Engineer: What kind of surface does the binder cover? The target is a DUF3551 domain-containing protein from Burkholderiales, and the chain here may be one domain of it. The binder is a 77-residue minibinder.
Target sequence: MKRAFWSLVARPLLLASTLATTVVSAGTCPGMPDSQIPAACQSKATAMSQAAYTTVYNAVIQSCAPSGAPNCPYYADQEATKVKNSVYATQYNQCISSGGPC
Starting binder sequence: QDLLYFGIQHTPDGLYLIVAAVYEEDDEYKAKFRIYNLATGDIVYTETRDIDEDDIDDYDYLEDEAEEVFEAFKAAQ

The predicted pose of the binder on its target:
Amino acid sequence: MKRAFWSLVARPLLLASTLATTVVSAGTCPGMPDSQIPAACQSKATAMSQAAYTTVYNAVIQSCAPSGAPNCPYYADQEATKVKNSVYATQYNQCISSGGPC
Amino acid sequence: QDLLYFGIQHTPDGLYLIVAAVYEEDDEYKAKFRIYNLATGDIVYTETRDIDEDDIDDYDYLEDEAEEVFEAFKAAQ
């Protein structure tokens, strides 16, 4: 039998380059006390990571379901969770490093 | 066409998702790449490439291919 097992690769694979630069705006917000920056960055990273979860889940289903493979929802949840967590970390850290979500 | 596996990658900024589906079609191996906008869920680019049997499970090779596809997407903008 020549079929490979189902295999998923989810990681931040496109390392920093000028062509892969962020388009997400981040920076200080006028009038925001420094003490509010962590909570504001958490709120932004949460929203972005939730959208990423939904996008990845649906993308995996779109690739997996036509193949007739078993357990597509399981793989979709696994991969979407990995990307959600990665996007959260990336966006939170970028927001903090930039001084806020603006 | 018989899907063998797929892999996903996202850009470091968390804005794009690249999905590579590796499959067999007519005794050939192919990789279909789709790029999604992570925030909207829209597919913004698609490309299919022929892939040698020796490369179908080479994740470093597929990662390099996905980067090339992303660069092609950026160039088409």

Analyst: Mostly a greasy one, built from helices. Ala52, Val56, Ala59, Val60 and Val83 of the target offer small apolar side chains, with Thr55, Gln62, Ser63 and Ser86 as polar points among them. Beside the helices run a short strand, Val9 to Pro12, and loops carrying Trp6, Leu8 and Leu13. Arg11 adds a positive charge. The binder meets this surface with its first strands, a loop around residue 38 and one face of a helix. Everything here is computed, not measured: both the structures and the verdicts on binding come from a model scoring its own predicted interfaces.

Engineer: The first design carries p.Ile8Ser + p.Leu38Lys. In the starting binder, Ile8 on the first strand rests against the target's Glu79. Leu38, in a loop, sits against Ala52, Thr55 and Val83, and its backbone hydrogen-bonds to Thr55. What happens?

Analyst: The pair is predicted to diminish binding strongly, so the starting binder remains the working design. The model doesn't settle on a reliable arrangement, so no new contacts can be read. A likely reason is polarity: serine gives up apolar bulk, and lysine brings a charge to a greasy patch. The two effects can't be separated.

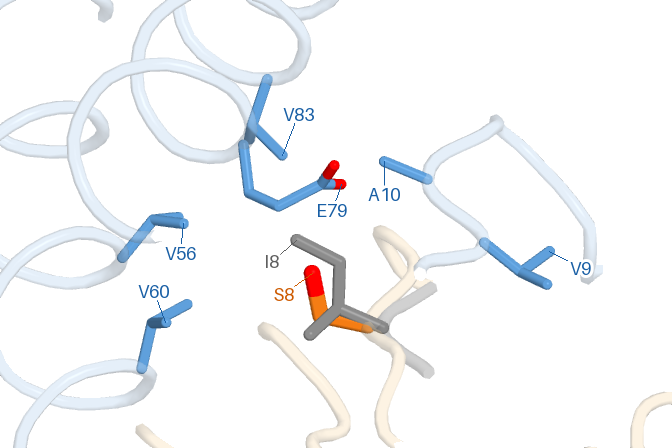
Close-up of p.Ile8Ser, old side chain gray, new one orange and target residues blue, including Glu79 and Val60, with the variant laid onto the earlier design's pose. Throughout, dashed lines are the polar contacts of just the one model drawn; only those that persist from model to model count as bonds in the text.

Engineer: Next is p.Phe6Met + p.Ile8Leu. Phe6 lies against the target's Trp6, Leu8, Val60, Ser63 and Cys64, while Ile8 still leans on Glu79.

Analyst: This design is more likely to bind, by the model, and becomes the working design with both mutations. Met6 keeps Val60 and Ser63 but drops the other three neighbours. Leu8 keeps Glu79 and adds Val60. Both new side chains stay apolar, which suits Val60, though the shorter contact list at position 6 doesn't explain the gain.

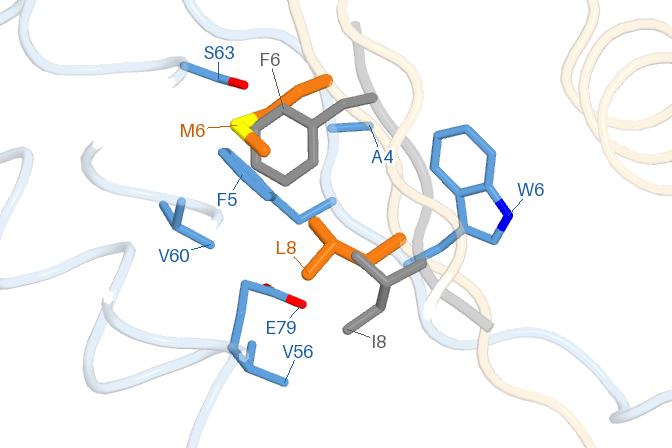
Close-up of p.Phe6Met + p.Ile8Leu, with the target's Trp6, Val60, Ser63 and Glu79 among the residues drawn.

Engineer: Now p.Gly7His + p.His10Val. Gly7 has no steady contact. His10 packs against the target's Val83 and Ser86 and hydrogen-bonds to Ser86.

Analyst: The change is predicted to be harmless, neither gain nor loss, and the working design stays as it is. Val10 holds on to Val83 but loses Ser86, and His7 only grazes Val9. The binder shifts a little, and the backbone hydrogen bond from Asp13 to the target's Gln91 disappears. Why these losses cost nothing overall, the contacts don't say.

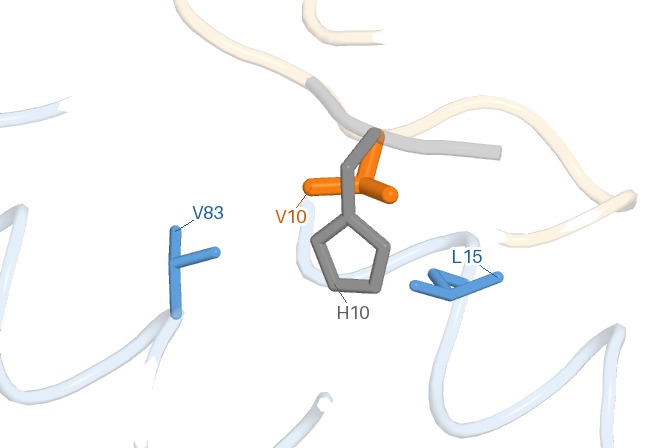
Close-up of p.His10Val near the target's Leu15 and Val83, with the old binder laid onto the new pose.

Engineer: What about p.Leu8Tyr + p.Glu67Asp? Leu8 of the working design covers the target's Val60 and Glu79; Glu67, on the helix, has no steady partner.

Analyst: Binding is predicted to fall sharply, and the mutations are dropped. Tyr8 hydrogen-bonds to Glu79, rests against it, and pairs backbone to backbone with the target's Leu8, yet it no longer covers Val60. Asp67 still meets nothing. The larger, more polar tyrosine probably fits this greasy spot less well than leucine, although the pair was tested together.

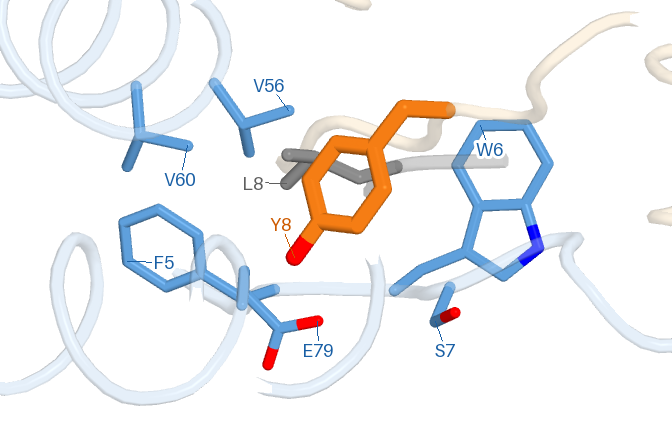
Close-up of p.Leu8Tyr, with the target's Val60 and Glu79 among the residues drawn.

Engineer: Then p.Thr11Lys + p.Glu63Ile. In the working design, neither Thr11 nor Glu63 holds a steady contact with the target.

Analyst: Even so, the pair is predicted to be strongly harmful, and the working design stands. Lys11 brushes the target's Leu13, and Ile63 lightly meets Arg11. The binder's Leu8 gains the target's Leu8, while Asp13 loses its backbone hydrogen bond to Gln91. Charge may matter: one mutation adds a positive group and the other removes a negative one near the target's Arg11.

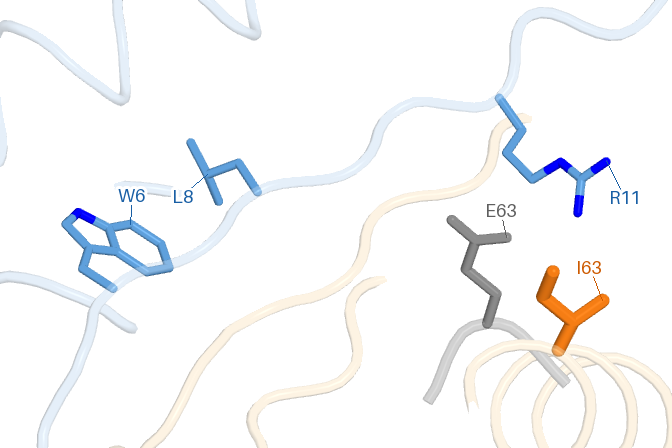
Close-up of p.Glu63Ile, with the target's Trp6, Leu8 and Arg11 drawn.

Engineer: The next design has p.Gly7Lys + p.Pro12Trp. Gly7 is free of steady contacts, and Pro12, in the loop after the first strand, just grazes the target's Thr90.

Analyst: It is much less likely to bind, by the model, so neither mutation is kept. Lys7 ends up near the target's Arg11, positive beside positive, which is a plausible source of trouble. Trp12 finds only a glancing contact with Ser17. The pose moves, and Asp13 again loses Gln91.

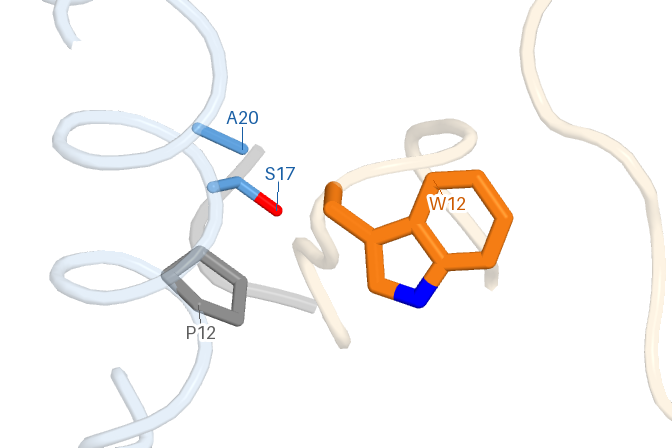
Close-up of p.Pro12Trp near the target's Ser17 and Ala20, with the old binder laid onto the new pose.

Engineer: And p.Met6Glu + p.Pro12Met? Met6 sits against the target's Val60 and Ser63, and Pro12 lightly meets Thr90.

Analyst: A large predicted loss, and the working design is unchanged. Glu6 has no steady contact left. Met12 does find the target's Met48, but in a different overall pose. A negative charge is a poor match for the apolar ground around Val60, which may be why the old placement is abandoned.

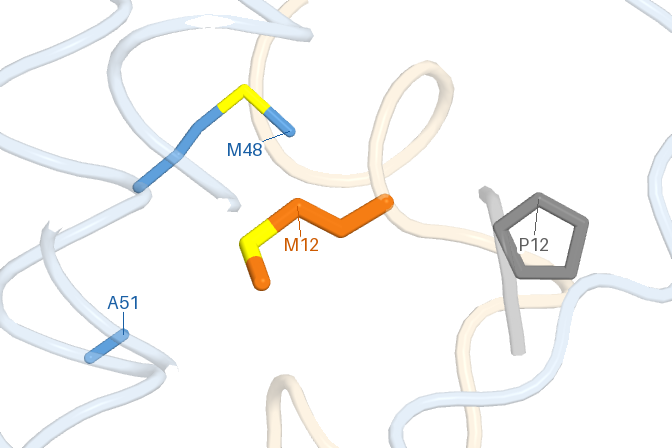
Close-up of p.Pro12Met near the target's Met48 and Ala51, with the old binder laid onto the new pose.

Engineer: Now p.Ala21Asp + p.Glu63Asp. Ala21, on the second strand, lightly touches the target's Ser63. Glu63 has no steady contact.

Analyst: This pair is predicted to boost binding, and both mutations join the working design. Asp21 hydrogen-bonds to Ser63, and Asp63 forms a salt bridge with Arg11. Elsewhere, Leu3 now reaches Ser63 and Arg34 hydrogen-bonds to Gln62, while Gly41 loses a backbone hydrogen bond to Thr55. The new polar and charged partners probably help, but their shares can't be divided.

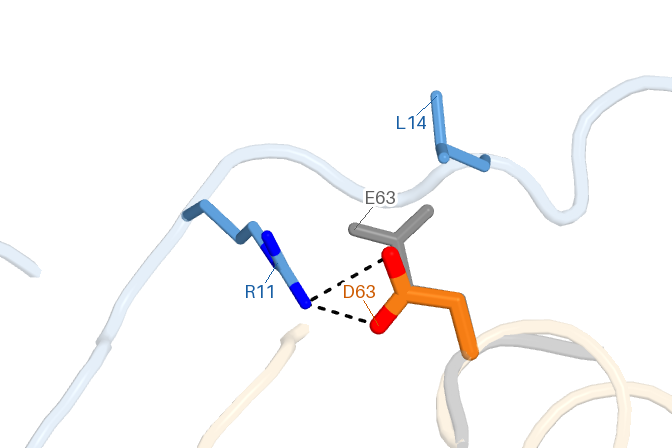
Close-up of p.Glu63Asp near the target's Arg11 and Leu14, with the old binder laid onto the new pose.

Engineer: Consider p.Gly14Ala + p.Tyr36Trp. Gly14 lightly touches the target's Val87, Thr90 and Gln91. Tyr36, on the third strand, lies against Thr55 and Ala59 and hydrogen-bonds to Gln62.

Analyst: The model predicts much weaker binding, and the working design holds. Ala14 has no steady contact. Trp36 covers Thr55, Ala59 and Gln62 but without the hydrogen bond. The pose shifts: Leu3 leaves Ser63 and Ser67, Leu4 takes up Ser63, and Met6 trades Ser63 for Glu79. Added size at one or both positions may disturb the fit, but this pair can't say which.

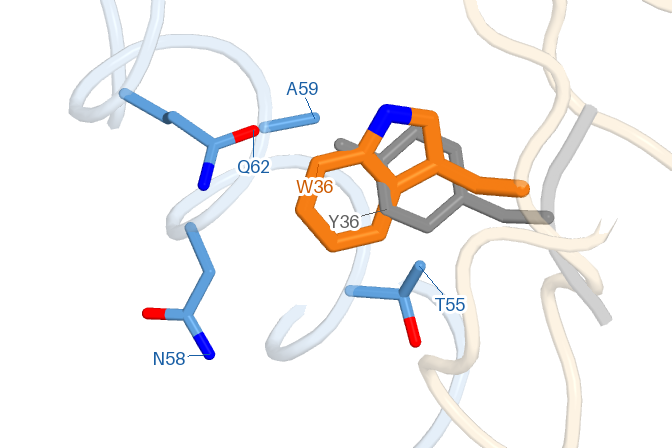
Close-up of p.Tyr36Trp, with the target's Thr55, Asn58, Ala59 and Gln62 drawn.

Engineer: Here is p.Gln9His + p.Tyr36Trp. Gln9 rests on the target's Leu13, and Tyr36 has the same contacts with Thr55, Ala59 and Gln62 as before.

Analyst: Predicted to be harmless: no real change, so nothing is carried forward. His9 moves to the target's Arg11, and Trp36 again covers its three neighbours without the hydrogen bond. His10 loses its backbone pairing with Leu13, Ile18 loses Leu13, and Arg34 no longer lies against Gln62. Tryptophan is aromatic too, which may be why it is tolerated here. That casts some suspicion on p.Gly14Ala in the previous design, without proving it.

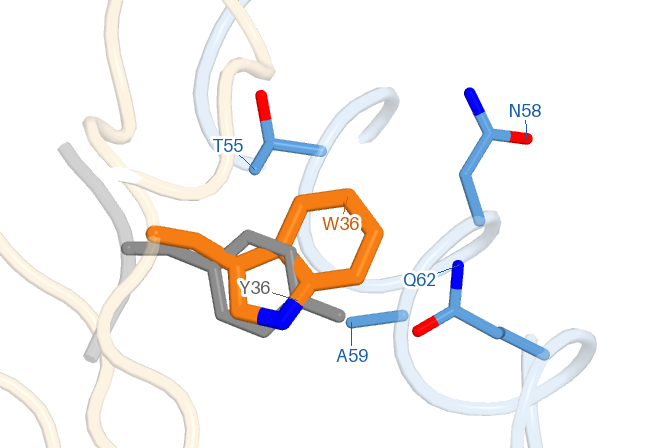
Close-up of p.Tyr36Trp in the design that also carries p.Gln9His, with the target's Thr55, Asn58, Ala59 and Gln62 drawn.

Engineer: What does p.Leu4Met + p.Glu67Tyr do? Leu4 brushes the target's Phe5 and Trp6, and Glu67 now lies against Leu15.

Analyst: Binding is predicted to stay level, and the working design is kept. Met4 spreads light contacts over the target's Arg3, Ala4, Phe5 and Trp6, and Tyr67 still covers Leu15. Leucine and methionine are both apolar and similar in size, so a small effect at position 4 is unsurprising.

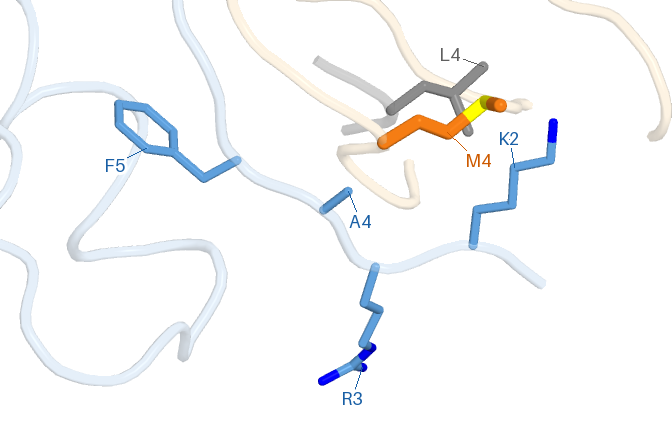
Close-up of p.Leu4Met, with the target's Lys2, Arg3, Ala4 and Phe5 drawn.

Engineer: Next, p.Asp21Leu + p.Glu24Val. Asp21 hydrogen-bonds to the target's Ser63, and Glu24 has no steady contact.

Analyst: The design is less likely to bind, by the model, a plain drop, and it is set aside. Leu21 still lies against Ser63 but cannot hydrogen-bond through its side chain. Val24 meets nothing. Leu3 loses Ser63, and Arg34 loses both its hydrogen bond to Gln62 and its packing there. Swapping a polar group for a greasy one beside a serine is the likely weakness.

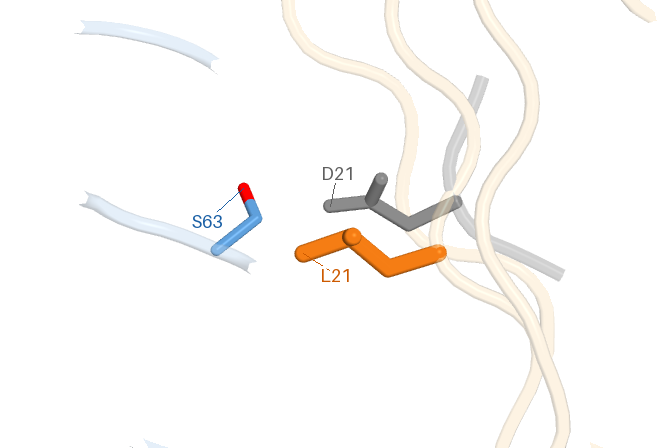
Close-up of p.Asp21Leu at the target's Ser63.

Engineer: Then p.Asp2Glu + p.Pro12Ser. Asp2 has no steady contact, and Pro12 now rests on the target's Leu13.

Analyst: A severe loss is predicted, and the working design remains. The model gives no dependable placement, so the new contacts are unknown. Serine is smaller and more polar than proline, a weaker match for Leu13, but that alone hardly accounts for so large a fall.

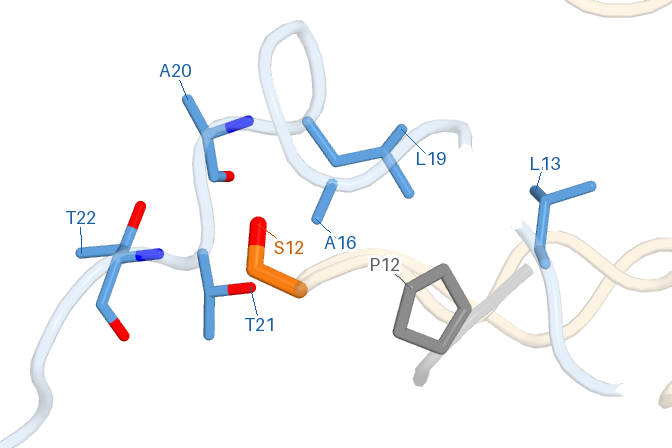
Close-up of p.Pro12Ser, with the target's Leu13 among the residues drawn and the variant laid onto the earlier design's pose.

Engineer: Now p.Leu17Ser + p.Leu38Ile. Leu17, on the second strand, covers the target's Val56. Leu38 covers Ala52, Thr55 and Val83 and keeps its backbone hydrogen bond to Thr55.

Analyst: The pair is predicted to be harmful, though not drastically, and is not adopted. Ser17 only skims Val56. Ile38 keeps Ala52 and the backbone bond but loses its packing against Thr55 and Val83. Leu3 also gives up Ser63, and Leu8 swaps Val60 for Val56. Lost apolar cover, most obvious at position 17, is a reasonable explanation.

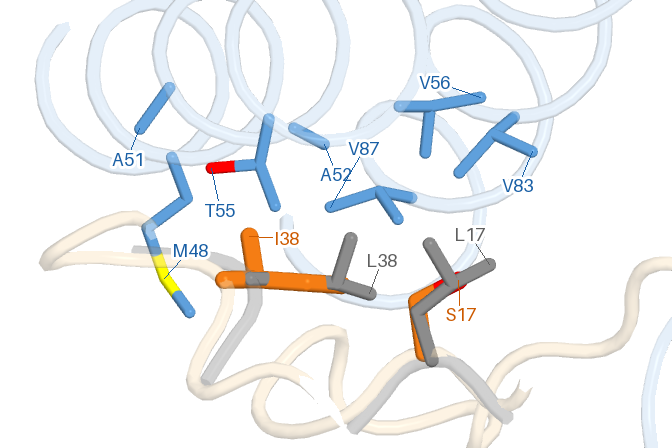
Close-up of p.Leu38Ile + p.Leu17Ser, with the target's Ala52, Thr55, Val56 and Val83 among the residues drawn.

Engineer: How does p.Asp27Trp + p.Gly41Asn fare? Asp27 is without a steady contact, and Gly41 lightly touches the target's Thr55.

Analyst: Badly: binding is predicted to drop a long way, and the working design is untouched. Asn41 gains packing and a hydrogen bond at Thr55, while Trp27 meets nothing. But the pose shifts, and Leu3 loses Ser63 and Ser67 as Met6 leaves Ser63 for Val56. One new polar contact evidently doesn't make up for the rest; the added bulk may be what moves the binder.

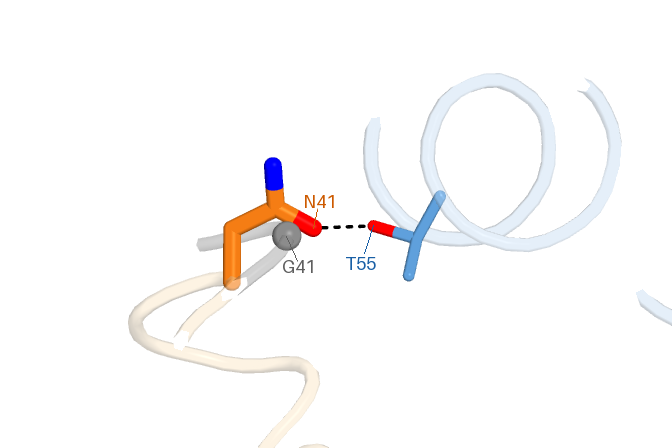
Close-up of p.Gly41Asn at the target's Thr55.

Engineer: And p.Leu8Thr + p.Arg34Ile? Leu8 covers the target's Val60 and pairs backbone to backbone with Val9. Arg34, on the third strand, lies along Gln62, and its side chain hydrogen-bonds to Gln62, Ser63 and the backbone of Ala59.

Analyst: It is far less likely to bind, by the model, and neither mutation is kept. No trustworthy pose emerges, so there are no new contacts to report. Threonine is smaller and more polar than leucine, and isoleucine cannot replace arginine's hydrogen bonds. Either could hurt, and the pair doesn't tell them apart.

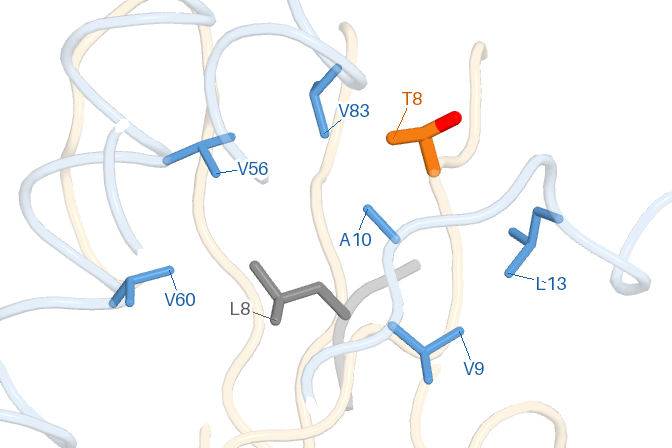
Close-up of p.Leu8Thr, with the target's Val9 and Val60 among the residues drawn and the variant laid onto the earlier design's pose.

Engineer: Try p.Leu17Trp + p.Ile43Ala. Leu17 rests on the target's Val56, and Ile43 lightly touches Gln62.

Analyst: Predicted to diminish binding, clearly but not severely, so the working design stays. Trp17 reaches more of the target: Val56, Ala59 and Val60. Ala43 reaches nothing. The pose shifts, Leu3 loses Ser63 and Ser67, and Met6 exchanges Val60 for Glu79. Tryptophan's size may crowd out neighbours that leucine leaves in place.

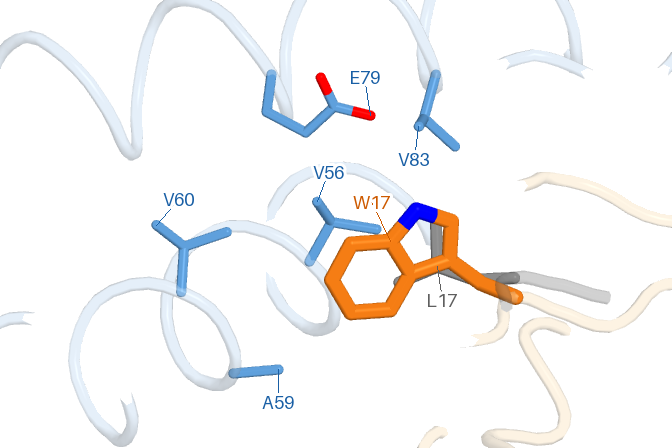
Close-up of p.Leu17Trp, with the target's Val56, Ala59 and Val60 among the residues drawn.

Engineer: Next comes p.Tyr5Leu + p.Glu67Thr. Tyr5 lies against the target's Trp6 and Ser7, and Glu67 against Leu15.

Analyst: No meaningful change is predicted, and the working design is retained. Leu5 makes only light contact with Phe5 and Ser7, and Thr67 just reaches Leu15. His10 loses its backbone pairing with Leu13, and Ile18 loses Leu13 too. The contacts thin out without a predicted penalty, so they don't explain the result.

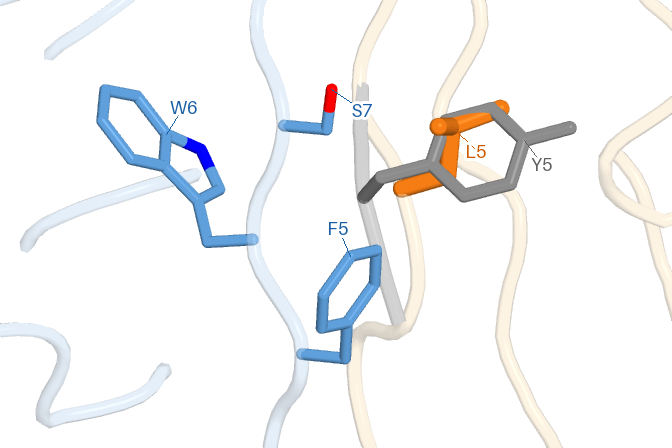
Close-up of p.Tyr5Leu, with the target's Phe5, Trp6 and Ser7 drawn.

Engineer: Which design stands at the end?

Analyst: The one with p.Phe6Met, p.Ile8Leu, p.Ala21Asp and p.Glu63Asp. It is predicted to bind far better than the starting binder.
Final binder sequence: QDLLYMGLQHTPDGLYLIVADVYEEDDEYKAKFRIYNLATGDIVYTETRDIDEDDIDDYDYLDDEAEEVFEAFKAAQ

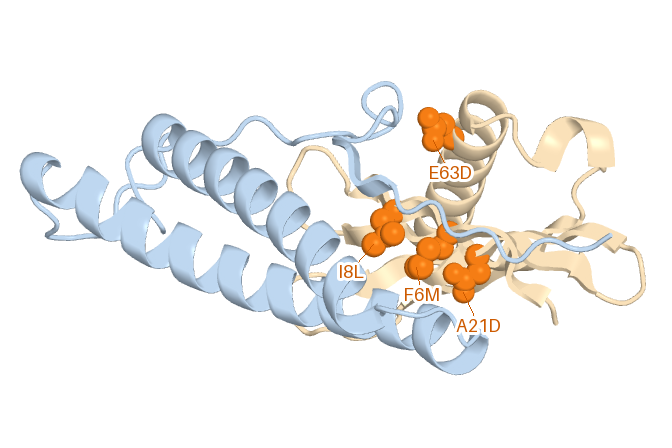
The whole final complex, target pale blue and binder pale orange, with the side chains that differ from the start shown as orange spheres.

Engineer: So what does this target want from a binder?

Analyst: The predictions favor apolar side chains of moderate size over the greasy helices. At position 8, facing Val60, leucine does best; serine, tyrosine and threonine all appear in designs that fall far. Position 6 accepts methionine, whereas glutamate there goes with a large loss. Leu17 over Val56 looks well sized, since designs with smaller serine or larger tryptophan both do worse. Leu38 seems worth keeping over Ala52, Thr55 and Val83, with lysine a particularly poor prospect.

Around that core, polar groups need matching partners. Asp21 suits Ser63 better than alanine or leucine, as far as paired mutations can show. Asp63 faces Arg11, so an acid belongs there, and extra positive charge nearby is best avoided. Arg34 is worth keeping for its hydrogen bonds to Gln62, Ser63 and the backbone of Ala59, though its one replacement came alongside a change at position 8.

Pro12 is best left alone: tryptophan, methionine and serine all sit in strongly weakened designs, for reasons the contacts only partly show. Gly14 and Gly41 also deserve caution, on thinner evidence. Positions 4, 5, 9 and 10 look more forgiving, as does 36 when tryptophan replaces tyrosine. Position 67 accepts tyrosine or threonine.

Nearly every mutation here was tested with a partner, so these are leanings, not isolated effects. A new contact is also not enough by itself: several designs gain one and still lose predicted binding when the rest of the binder shifts.